Q: Which surface of the target does this binder cover?

A: The target is a DUF1292 domain-containing protein from the Terrabacteria group. The binder, a nanobody, lies along a helical stretch near its C-terminus and reaches neighbouring loops and strands.

Q: Here is the target sequence: MKVDTIVEMENGENFYIADETVQNGVKYYLANKVDENDEPTTDTKIFKETLDGNDIYLDVVKDESELNYLGAIFLANFSNDLEEEA

And here is the starting nanobody: QVQLVESGGGLVQAGDSLRLSCAASGRTSNIKLMAWFRQAPGKEREFVAAIDWNTGSTYYADSVRGRFTISKDNAKNTVNLRMNSLKSEDTAIYYCAAAVILFPYSTGIADFYLYWGQGTQVTVSS

How should I read the comparisons?

A: Structures and outcomes alike come from computer predictions, with nothing measured at the bench. Each step is compared with the working design, the best so far. Numbering runs sequentially along each chain, without an antibody scheme. Substitutions always belong to the binder.

Q: What does L33Y in CDR1 do?

A: Predicted affinity decreases sharply. L33 rests against the target's N68 and Y69, and with tyrosine there is no reliable binding pose. The larger, rigid ring probably fits poorly against this part of the helix. Leucine stays.

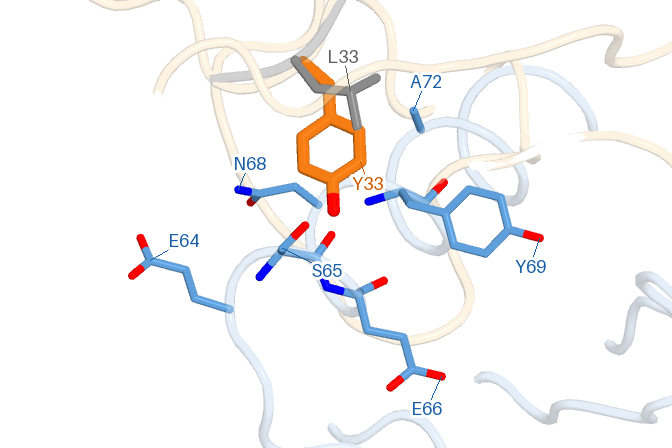
L33Y laid onto the earlier pose near target N68 and Y69, with the old side chain gray, the new one orange and target residues blue. Only one of the repeated predictions is pictured each time, with dashes for its possible hydrogen bonds; only those that persist from model to model count as bonds in the text.

Q: And G108N in CDR3?

A: It ranks higher and becomes the working design. Glycine only grazes target T44, while asparagine lightly reaches T42 as well. Its amide plausibly suits these polar threonines, though such faint contacts hardly explain the gain. Elsewhere, binder R45 loses a backbone hydrogen bond to target N80, and binder F112 loses contact with target G71.

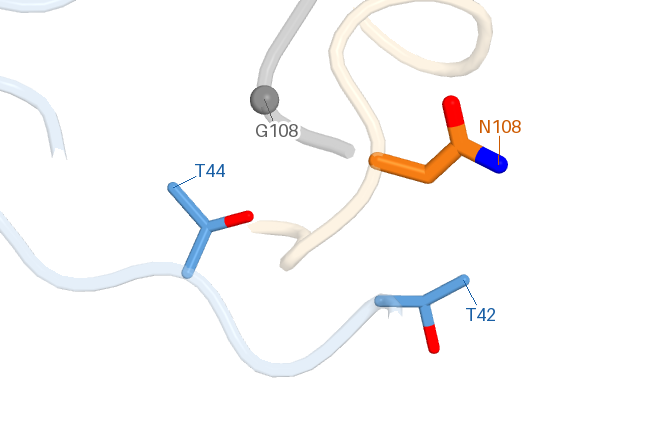
G108N beside target T42 and T44.

Q: What about Y105V, in the same loop?

A: The ranking is essentially unchanged. Y105 touches and hydrogen-bonds to target E64, whereas valine has no consistent partner. That bond seems dispensable, perhaps because water serves the glutamate equally well. The working design keeps tyrosine.

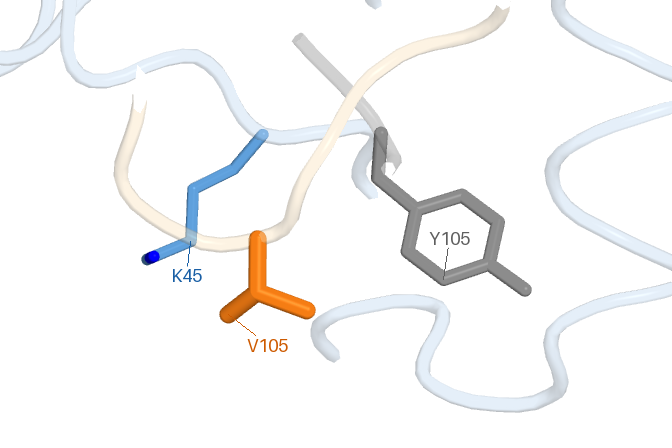
Y105V near target K45, with the old binder laid onto the new pose.

Q: Suppose D52N in CDR2 comes with T107D and L114M in CDR3?

A: The variant ranks far lower and is dropped. In the working design, D52 hydrogen-bonds to target S65 and N68, T107 meets target T42 and D43, and L114 covers target A72, L75 and A76. No dependable pose remains. An aspartate near D43 could be repelled, but any of these substitutions might be responsible.

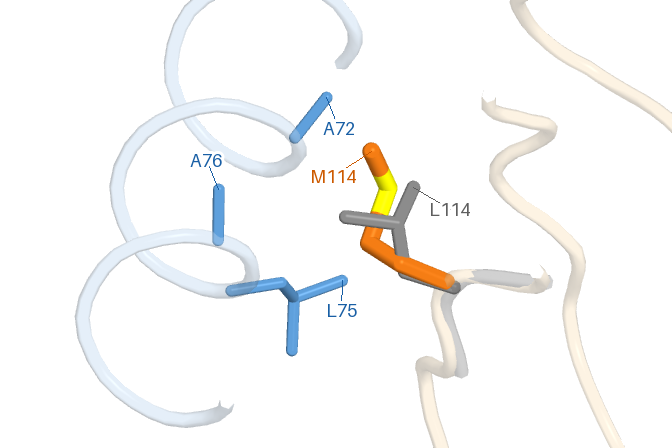
L114M laid onto the earlier pose beside target A72, L75 and A76.

Q: What happens with L114R alone?

A: There is a large decrease in predicted affinity, so L114 stays. Leucine matches the nonpolar patch of target A72, L75 and A76, while the arginine variant cannot be placed with confidence. Burying a charge against that patch is probably costly.

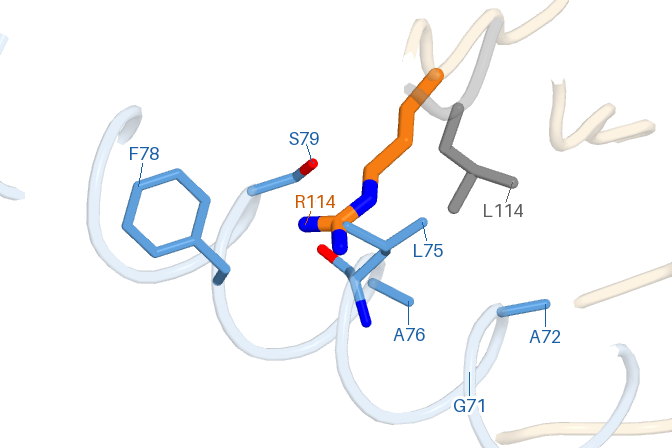
L114R laid onto the earlier pose near target A72, L75 and A76.

Q: How do L33F, Y59R and Y113L fare together?

A: They rank much lower and are discarded. L33 normally meets target N68 and Y69. Y59, in CDR2, lies against target S65 and Y69 and hydrogen-bonds to the E66 backbone, while Y113 in CDR3 just brushes target L75. The new pose is too uncertain to read. Another ring at 33 echoes L33Y, though its effect is not isolated here.

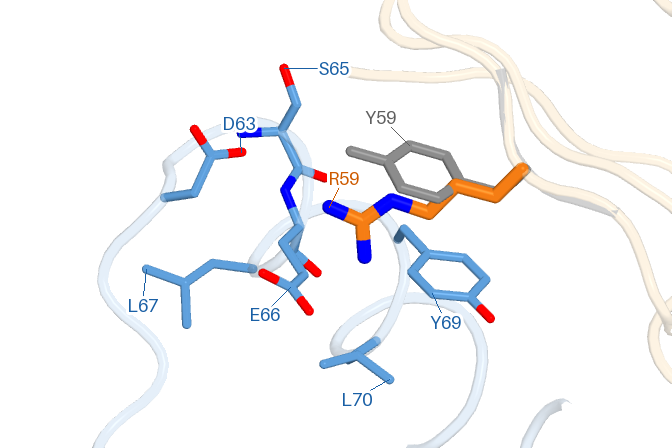
Y59R laid onto the earlier pose near target S65, E66 and Y69.

Q: What does S57A in CDR2 change?

A: Predicted affinity holds about level, and serine is kept. Either residue only skims target S65, suggesting that the hydroxyl contributes little. Binder R45 regains its backbone hydrogen bond to target N80 without evident benefit.

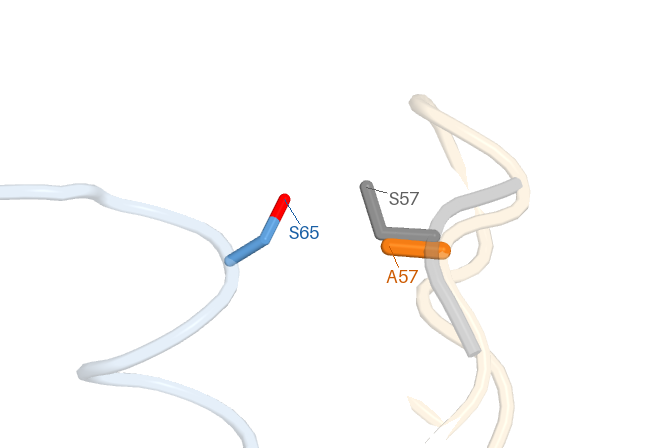
S57A beside target S65.

Q: And K32Q and L33S in CDR1, combined with Y105R?

A: Predicted affinity decreases steeply, and none is adopted. K32 has a faint contact with target N68, L33 meets target N68 and Y69, and Y105 bonds to target E64; the variant has no trustworthy pose. Serine may be too small and polar to replace leucine, but the other substitutions could contribute.

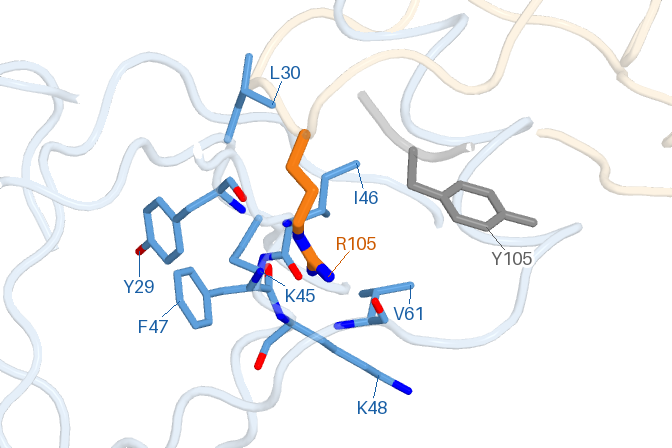
Y105R laid onto the earlier pose near target residues including Y29, K45 and F47.

Q: What about D52N with N108D and I109M?

A: This ranks lower and is set aside. N52 keeps the hydrogen bond to target S65 but loses the one to N68. D108 grazes only target T42, no longer T44. M109 settles against target T44, replacing isoleucine's light contacts with L30, L75 and F78. Binder R45 again bonds to target N80. The lost N68 bond or a new negative charge near target D43 could explain the decline.

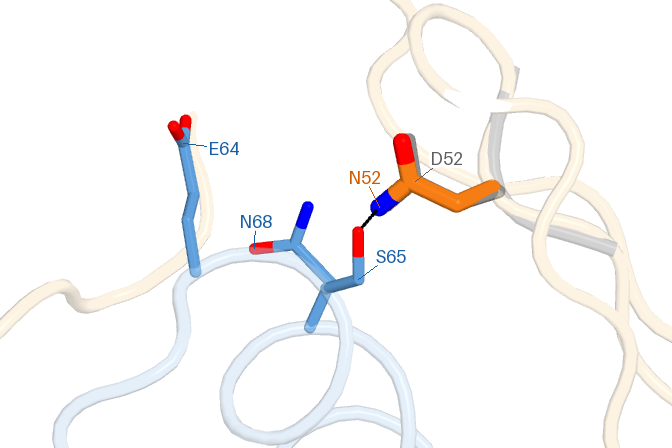
D52N near target E64, S65 and N68.

Q: How does S57M with L114F compare?

A: It ranks far lower, leaving the working design as it is. Methionine skims target S65 much as serine does. F114 retains target A72 and L75 but loses A76, hinting that a flat ring fits this patch less well than leucine. Neither substitution is tested separately.

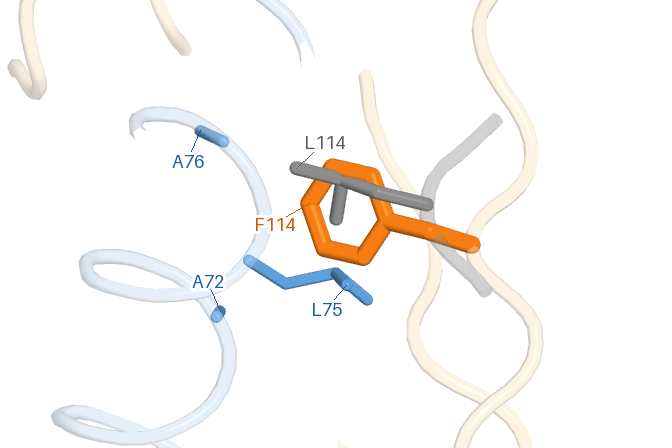
L114F beside target A72, L75 and A76.

Q: And Y105G, I109N and F112L, all in CDR3?

A: A large decrease in predicted affinity rules this set out. Beforehand, Y105 bonds to target E64, I109 lightly meets target L30, L75 and F78, and F112 leans on L75. Afterwards, no convincing pose emerges. Asparagine may be too polar for those nonpolar neighbours, or glycine may loosen the loop.

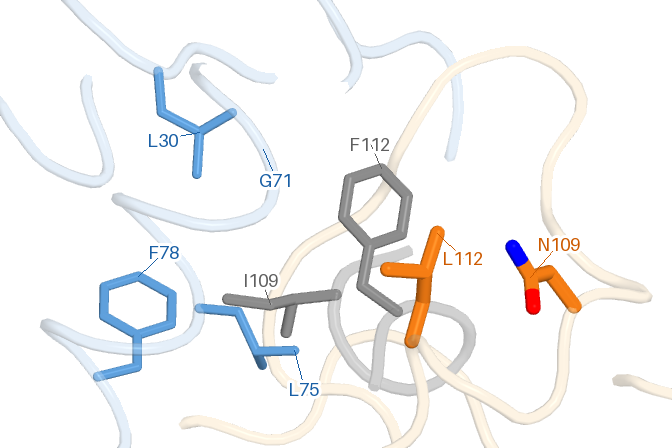
F112L and I109N near target L30, G71, L75 and F78.

Q: What comes of pairing S57T with A99L in CDR3?

A: Predicted affinity increases, and both enter the working design. T57 still only brushes target S65. Where A99 grazes target A72, leucine reaches across to lie against N68, and binder I109 gains a backbone hydrogen bond to target T44. Fuller packing along the helix is a plausible reason, although the pair shares the credit.

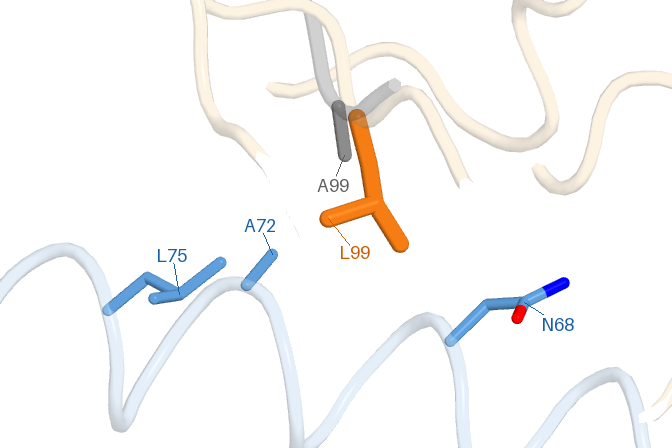
A99L near target N68, A72 and L75.

Q: What does Y113K do by itself?

A: It ranks about the same and is not taken up. Tyrosine and lysine both make only glancing contact with target L75, so the ring seems unnecessary here.

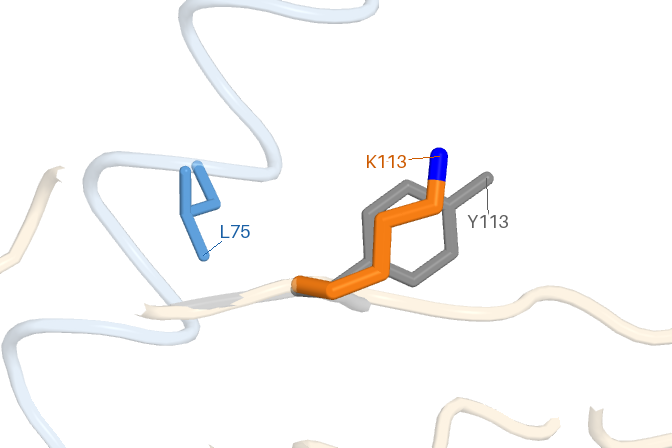
Y113K beside target L75.

Q: And Y113K together with I101S and F112R, also in CDR3?

A: This combination ranks higher and becomes the working design. S101 gives up isoleucine's faint contact with target N68. R112 trades phenylalanine's contact with target G71 for light ones with E64, N68 and L75, while K113 still grazes L75. Positive charge may suit this acidic target, but the contacts offer no clear explanation. Since Y113K alone is neutral, the gain probably needs at least one of its companions.

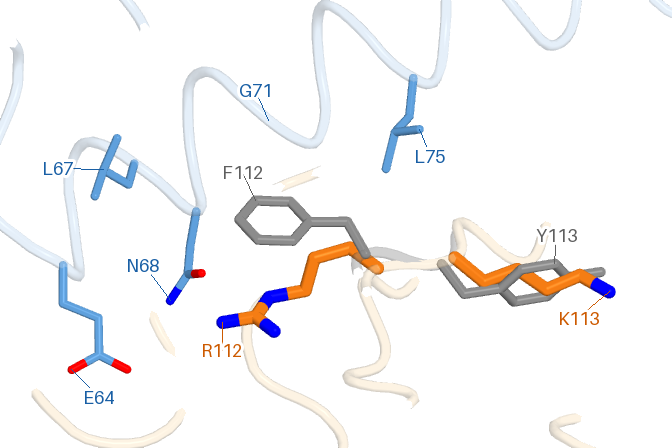
F112R and Y113K near target E64, N68, G71 and L75.

Q: What about D52Y, I109G and K113R?

A: Predicted affinity decreases greatly, and the set is rejected. Y52 lies against target E64, S65 and N68 without aspartate's hydrogen bonds. G109 loses isoleucine's contacts with target L30, T44, G71 and L75, including the backbone bond to T44, and R113 no longer reaches L75. The pose shifts, and binder N108 loses hydrogen bonds that it has by now formed with target T42 and T44. Binder R65 gains one to target N24, apparently too little to compensate.

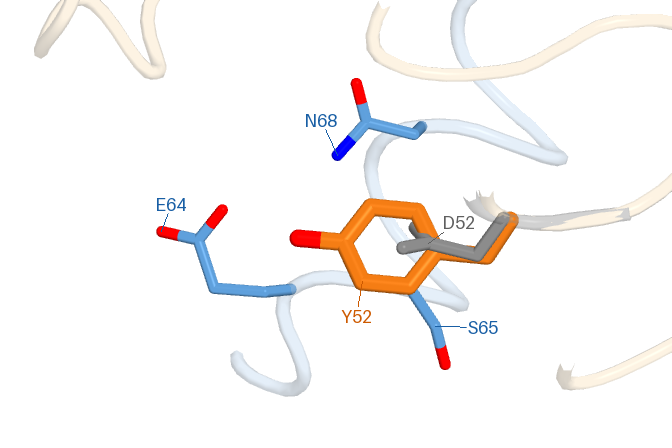
D52Y near target E64, S65 and N68.

Q: How do Y59W and L99R turn out?

A: The pair ranks lower and is not kept. W59 lies against target S65, E66 and Y69 but lacks tyrosine's hydrogen bonds to S65 and the E66 backbone. R99 retains target N68, adds G71 and A72, and bonds to the L67 backbone. Binder R112 gains a salt bridge with target E64. However, binder N108 loses its bonds to target T42 and T44, and binder I109 exchanges target L30 for L67. The new contacts may come at the expense of CDR3's seating.

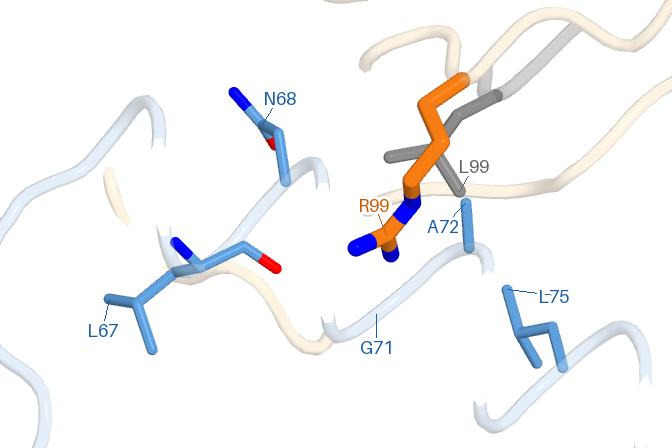
L99R near target L67, N68, G71 and A72.

Q: And T57Y with Y59F?

A: Predicted affinity is little changed, so neither is carried forward. Y57 makes fuller contact with target S65. F59 lies against target S65, E66 and Y69 without tyrosine's hydrogen bonds, and binder W116 loses contact with target S79. Either the hydroxyl at 59 matters little, or the added packing offsets its loss.

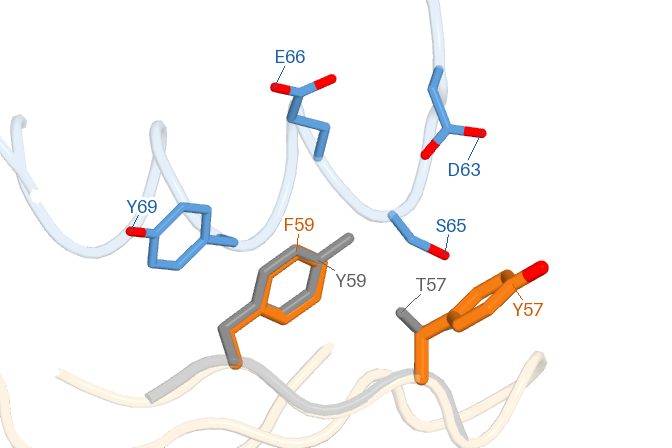
Y59F and T57Y near target S65, E66 and Y69.

Q: Which design is best overall?

A: The one carrying S57T, A99L, I101S, G108N, F112R and Y113K. It ranks far higher than the start, with a confidently predicted interface.

Its sequence is: QVQLVESGGGLVQAGDSLRLSCAASGRTSNIKLMAWFRQAPGKEREFVAAIDWNTGTTYYADSVRGRFTISKDNAKNTVNLRMNSLKSEDTAIYYCAALVSLFPYSTNIADRKLYWGQGTQVTVSS

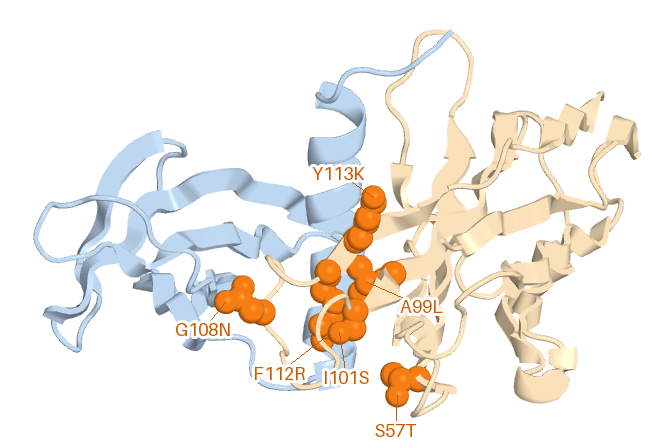
The whole final complex, with the target pale blue, the binder pale orange and side chains that differ from the start as orange spheres.

Q: What does this target want from a binder?

A: The predictions favor nonpolar side chains fitted closely to its helix: binder L33 against target N68 and Y69, L99 against N68, and L114 over A72, L75 and A76. The binder's framework residues F37, F47 and W116 extend that cover across target Y69, I73, A76 and S79, though they are never varied.

Around this core, the favored design has binder D52 bonding to target S65 and N68, an aromatic ring at binder 59 against target Y69, and binder N108 and I109 holding the region around target T44. Binder positions 57 and 113 look more tolerant, as does 105 toward valine.

The clearest things to avoid are tyrosine at binder 33 and arginine at 114. Every variant replacing D52 or I109 also ranks lower, though always with other substitutions present. Extra contacts appear to help only when the existing fit is preserved.